Student: The target is a RiboL-PSP-HEPN domain-containing protein from Gammaproteobacteria, possibly just one domain of it: MELDFRRPPVYHFKKRLRRINVIKHISTDIRVNECSKYQYKDAVLNQFYILSMVALWQGHIEYTTKYYLENMLKGEKNSRLLSVVHERKNKIIRQFNTPSAESINTVFKELFNIPKVFKGLSSQGLDNKATKDKLELILDCRHEIAHTAFCTSVELTEEVRLDFKDFIIELAENLEQVLVKEFSG

The starting design is a 63-residue minibinder: MKETKAERERRRKAAMELLEFANEEKEHIIEQSGDFTPEQIRKFEKFMNVVEELLRAELKELS

Predicted starting complex, target first:
Amino acid sequence: MELDFRRPPVYHFKKRLRRINVIKHISTDIRVNECSKYQYKDAVLNQFYILSMVALWQGHIEYTTKYYLENMLKGEKNSRLLSVVHERKNKIIRQFNTPSAESINTVFKELFNIPKVFKGLSSQGLDNKATKDKLELILDCRHEIAHTAFCTSVELTEEVRLDFKDFIIELAENLEQVLVKEFSG
Amino acid sequence: MKETKAERERRRKAAMELLEFANEEKEHIIEQSGDFTPEQIRKFEKFMNVVEELLRAELKELS
């Protein structure tokens, strides 16, 4: 995805998340048309939504790092310095395989020297540990789906799916707030 | 309560984009599945084939 400096990274993330909401329309169509095995098909769609959401969350972290790095390097003309910095970014992104609290902290510490960025991401009503635990639950669901095609860590109902979506959006919004603060001064 | 022509076209476009995304994501997960057994890869492919079937059925309905 090409960088767009006219919009904050979270704008693009929310827009991409809205597009996968077509899964809800498919679920409704299956139920209304009384398609055979609609309960099974609905479960498949809910699980695919989780896979998609985690993939978009990971991509959001990657896009955000590129966004702030290029913004920080604006006007830099030293081609050797730019090459070293971009090589470091590429290495860090290549090693970023799971969008966990620990991995996110590592990316922002190693690329921007921002310590423990996830401390600023606590969800409303949760302390930071509980926030990390909820993200870990979502990543465990994604892992199970990818390995066994069935999530057992939680029953993936529409209500749980929507709760996970709202939580991930909140994390992205909180990350934006932290980074705006870090880079404004 | 009837869906407008514009709303139906937006749904069709969203479903097409999601089908492309699903195919890309399937390949990505399989390529990064160094710790998957052959049985786990087959299960995941079967799961994603059902996803693709549902998306293609929705596209056919909207065409």

How does it sit?

Tutor: It lays two helices against a mostly helical surface. The binder's Leu18, Ala22, Phe47, Met48 and Val51 gather around the target's Phe48, while its Phe36 and Phe44 rest against the target's Ala146. Binder residues Arg11 and Glu17 form salt bridges with the target's Asp29 and Arg19, respectively. All structures and binding changes here are computed from modelled interfaces, and none is measured.

Student: Judge the E39G variant: does predicted binding to the target drop?

Tutor: No, it holds steady. Position 39, in the binder's second helix, makes no lasting contact with the target as either glutamate or glycine. The parent sequence, meaning the best design so far, keeps Glu39.

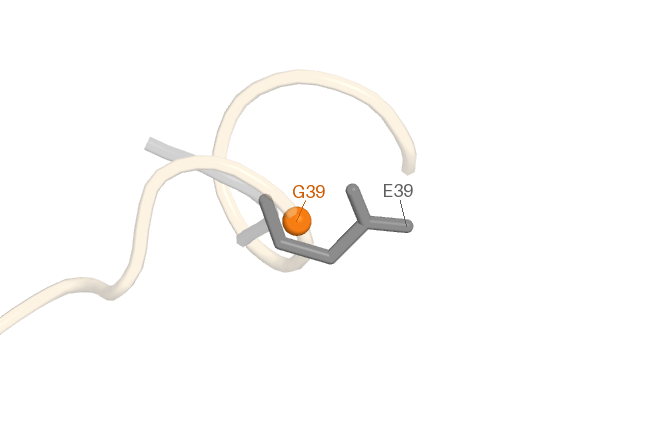
E39G, with no target residue near enough to draw; close-ups show the old side chain in gray, the new in orange and target residues in blue. Only one of the repeated predictions is pictured each time, with dashes for its possible hydrogen bonds; the discussion ignores those that don't recur across predictions.

Student: If we swap in E17P, does the modelled binder hold onto the target any differently?

Tutor: Yes, it is predicted to lose hold, and no reliable bound arrangement emerges. Proline cannot replace the salt bridge from the binder's Glu17 to the target's Arg19. It also lacks a backbone NH for hydrogen bonding, so it may distort the first helix. Glu17 stays.

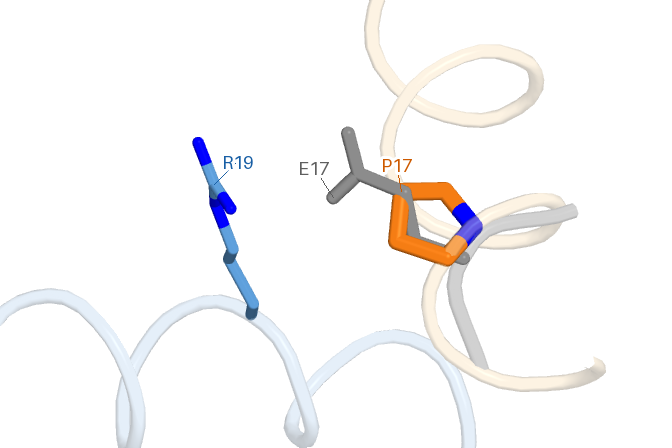
E17P beside the target's Arg19.

Student: Is K43E something I'd regret ordering, binding-wise?

Tutor: No, it improves predicted binding. Lysine and glutamate at this second-helix position both only graze the target's Thr148 and Ala149, though the binder's Phe21 gains contact with the target's Phe48. The charge reversal may suit a site bearing several basic residues, but no new salt bridge at this position accounts for the gain. K43E enters the parent sequence.

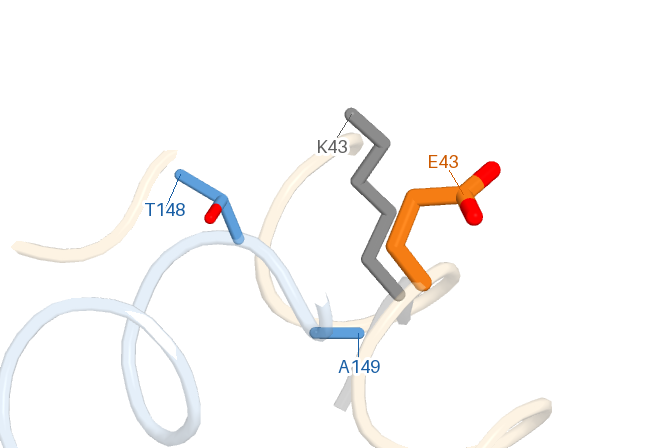
K43E with the target's Thr148 and Ala149.

Student: Is predicted binding lower or higher after A14S?

Tutor: Lower. Ala14, in the binder's first helix, nestles against the target's Arg19 and Val22, whereas serine keeps only Val22. A hydroxyl probably suits that greasy contact less well, and serine is a weaker helix former. Ala14 remains.

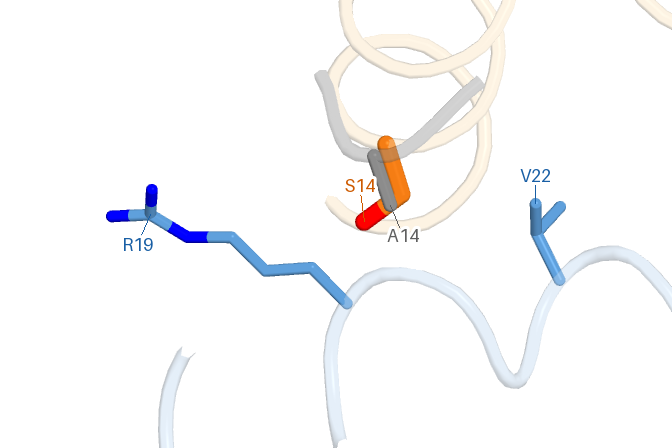
A14S with the target's Arg19 and Val22.

Student: Is Q40Y a neutral change as far as binding goes?

Tutor: No, it is predicted to be highly detrimental. Gln40, early in the binder's second helix, just brushes the target's His147 and Thr148. With tyrosine the complex cannot be modelled with confidence. The ring may be too bulky for this spot, and the parent sequence keeps glutamine.

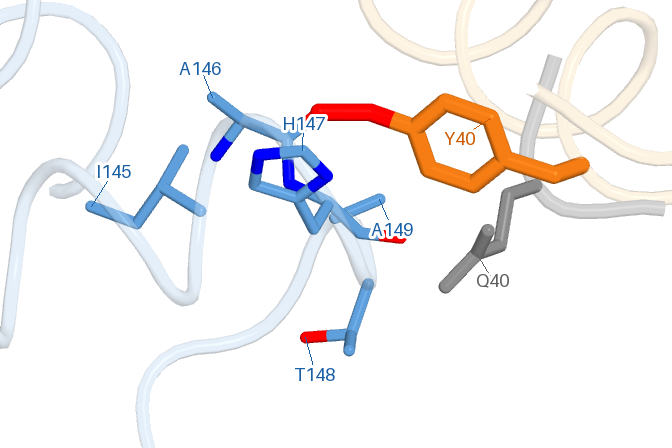
Q40Y alongside target residues Ile145 through Ala149.

Student: Judge the E43A variant: does computed binding drop?

Tutor: Yes, it drops. Alanine skims the target's Thr148 and Ala149 just as glutamate does, so the contacts don't explain it. Since glutamate outperforms both lysine and alanine, the negative charge itself may be useful. Glu43 is retained.

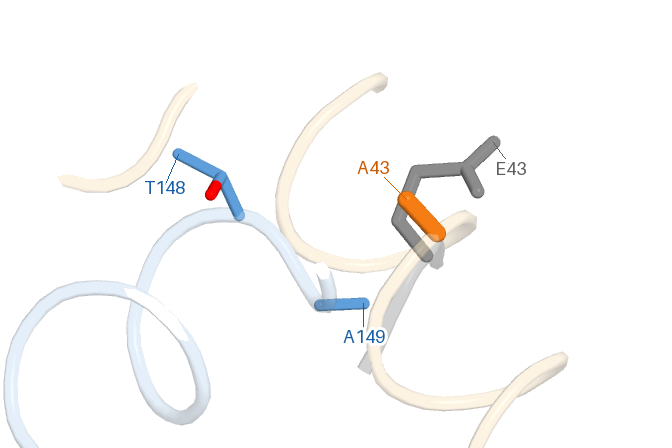
E43A with the target's Thr148 and Ala149.

Student: If we swap in A22S, does the binder hold on any differently?

Tutor: Yes, its predicted grip weakens. Serine at this first-helix position still touches the target's Phe48, as alanine does. The binder's Arg11 picks up a salt bridge to the target's Asp29 and its Phe21 reaches the target's Leu56, while its Ala14 loses the target's Arg19. I suspect it is costly to bury a hydroxyl in the nonpolar cluster, so Ala22 stays.

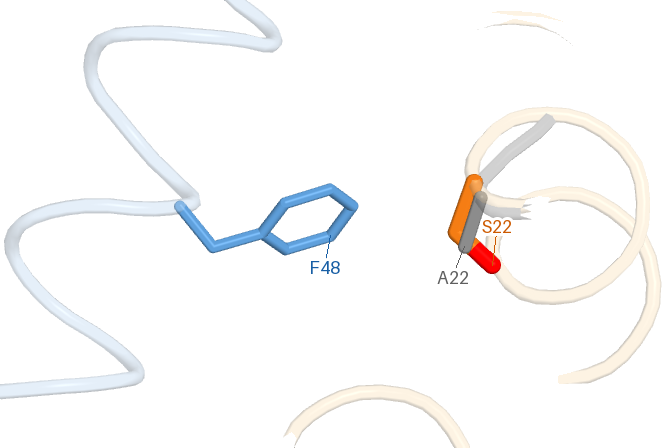
A22S next to the target's Phe48.

Student: Going by the predictions, would I regret ordering V51R?

Tutor: Probably; modelled binding gets far worse, with no trustworthy placement of the binder. Val51, in its second helix, sits against the target's Phe48. Arginine is long and charged, and likely finds neither room nor enough water there. The substitution is dropped.

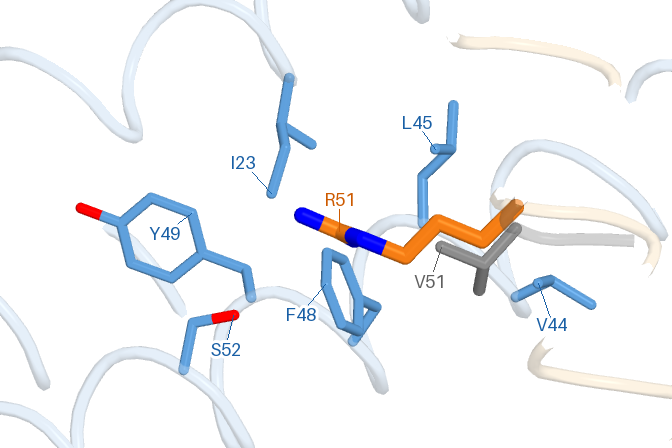
V51R laid onto the earlier design's pose, with the target's Ile23, Val44, Leu45, Phe48, Tyr49 and Ser52.

Student: Is binding lower or higher after R10D?

Tutor: Higher, in the prediction. Arg10, in the binder's first helix, has no stable partner on the target, but aspartate forms a salt bridge with the target's Arg19. The binder's Phe21 also gains the target's Leu51. Replacing a like charge with an opposite one near Arg19 is the likely benefit. The parent sequence now carries R10D+K43E.

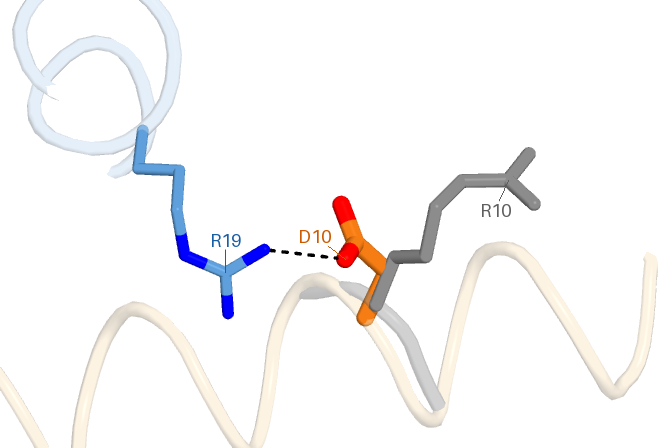
R10D with the target's Arg19.

Student: Is L54F neutral for binding?

Tutor: No, the computed effect is very damaging. Leu54, in the binder's second helix, fits against the target's Lys41 and Leu45, while the phenylalanine variant has no dependable bound structure. Both side chains are hydrophobic, so the rigid ring's size or shape is the probable trouble. Leu54 is kept.

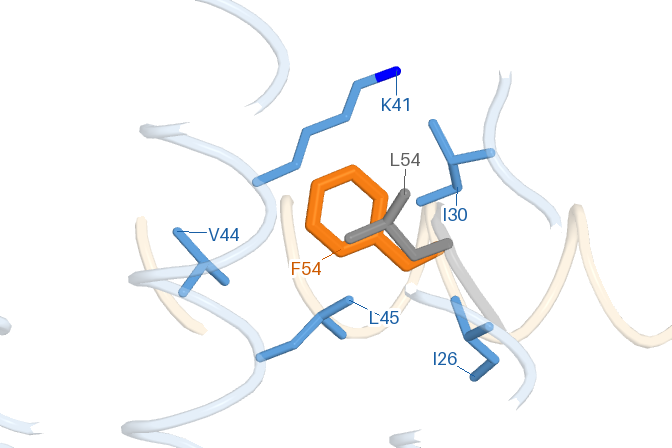
L54F among the target's Ile26, Ile30, Lys41, Val44 and Leu45.

Student: Judge the V50F variant: does predicted binding drop?

Tutor: Yes, it falls. Val50, in the binder's second helix, touches the target's Tyr40 and Val44, and phenylalanine adds its Lys41. The binder's Arg11 also pairs with the target's Asp29. However, the binder's Phe21 and Phe47 both lose the target's Leu51, and its Ala14 loses the target's Arg19. The ring may gain local contact by nudging the rest out of place. Val50 stays.

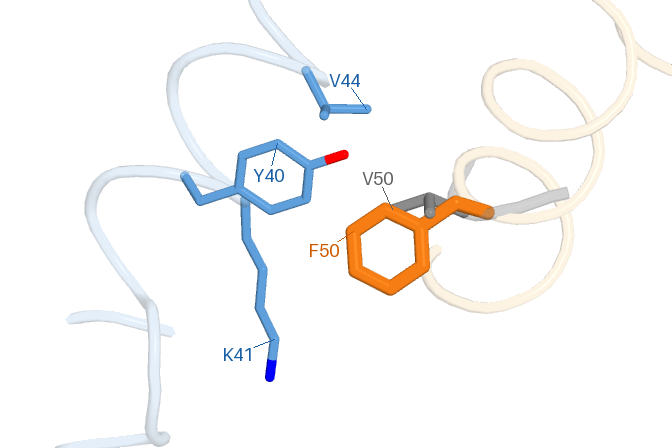
V50F with the target's Tyr40, Lys41 and Val44.

Student: If we swap in E58Q, does the binder hold on any differently?

Tutor: Not really; the prediction is much as before. Glu58, late in the binder's second helix, leans on the target's Ile26 and lies near the like charge of its Asp29. Glutamine keeps the former and hydrogen-bonds to the latter. The binder's Ile29 and Phe44 gain the target's Leu51, but its Phe21 loses the target's Phe48 and Leu51, and its Ala14 loses the target's Arg19. Relieving the repulsion seems insufficient, and the parent sequence is unchanged.

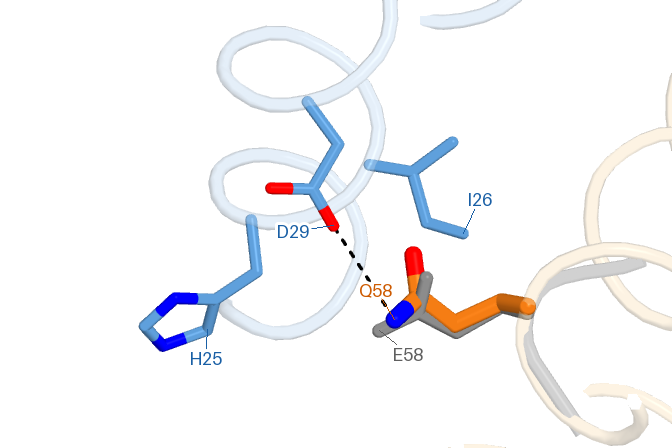
E58Q with the target's His25, Ile26 and Asp29.

Student: Is V51L something I'd regret ordering?

Tutor: Probably; predicted binding becomes much worse. Leucine still meets the target's Phe48, as valine does, but the binder's Met48 loses touch with that ring. Since both arginine and leucine fare badly, the space may fit only something as compact as valine, which remains.

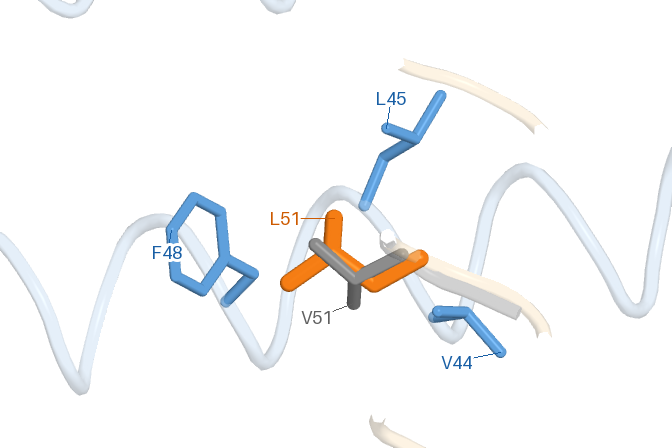
V51L with the target's Val44, Leu45 and Phe48.

Student: Is modelled binding lower or higher after E58Y?

Tutor: Higher. Tyrosine removes glutamate's negative charge and lies across the target's His25, Ile26 and Asp29, and the binder's Leu55 now reaches Ile26 too. The other contacts shift as they do with glutamine. Because glutamine also removes the charge without a gain, the broader packing around the ring is the likelier cause. E58Y joins the parent sequence.

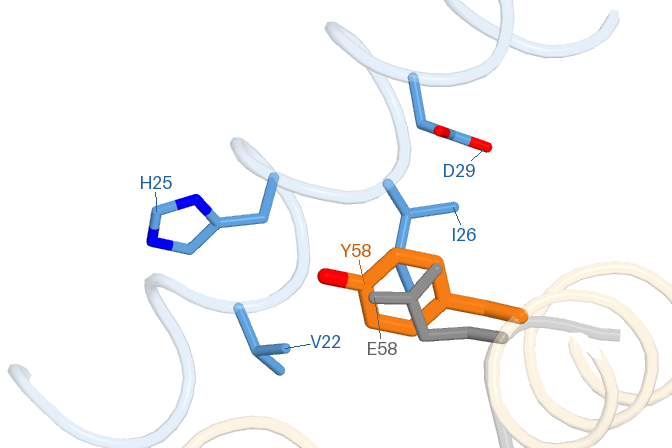
E58Y with the target's Val22, His25, Ile26 and Asp29.

Student: Is F21L a neutral change?

Tutor: Yes, it is predicted to be about neutral. Leucine at this first-helix position keeps phenylalanine's contacts with the target's Ser52 and Ala55 and adds its Leu56. The binder's Ala14 and Glu17 gain packing against the target's Arg19, and its Gln32 hydrogen-bonds to the target's Asn97. Meanwhile, the binder's Ile29 and Phe44 lose the target's Leu51, and its Gln40 loses the target's His147. These changes may simply cancel, and Phe21 stays.

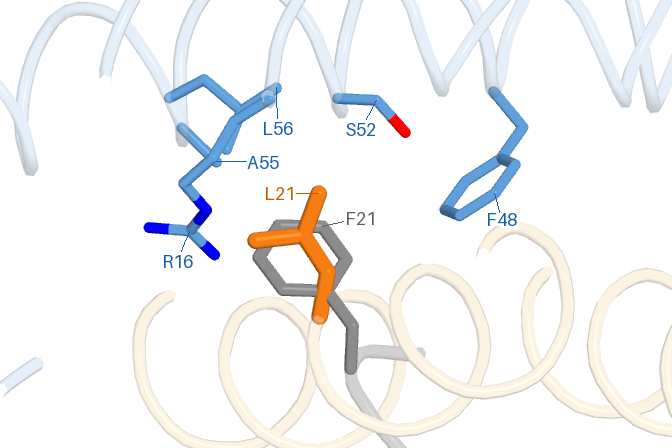
F21L with the target's Arg16, Phe48, Ser52, Ala55 and Leu56.

Student: Which design comes out best overall?

Tutor: R10D+K43E+E58Y has a confidently modelled interface and is predicted to bind far better than the starting design. Its sequence is: MKETKAEREDRRKAAMELLEFANEEKEHIIEQSGDFTPEQIREFEKFMNVVEELLRAYLKELS

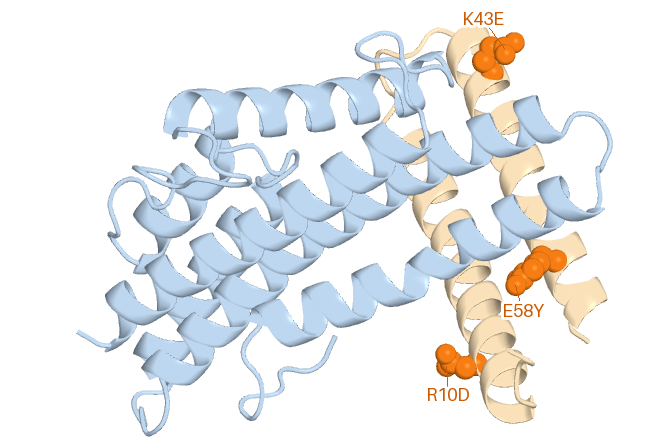
The whole final complex, with the target in pale blue, the binder in pale orange and side chains that differ from the start as orange spheres.

Student: So what does this target want from a binder?

Tutor: The predictions favor a closely fitted nonpolar core around the target's Phe48, supplied by the binder's Leu18, Ala22, Phe47, Met48 and Val51. The binder's Ile29, Phe36 and Phe44 extend that surface over the target's Ala146, although only positions 22 and 51 of these are tested by substitution. Nearby, binder positions 14, 50 and 54 do best with the alanine, valine and leucine they start with, while position 21 accepts phenylalanine or leucine.

Around the edge, the predictions favor acidic side chains at binder positions 10 and 17 facing the target's Arg19, glutamate at binder position 43 for less clear reasons, and tyrosine at binder position 58 over the target's His25, Ile26 and Asp29. On the binder, they argue against serine at 14 or 22, proline at 17, aromatic rings at 40, 50 or 54, and longer side chains at 51, even nonpolar ones.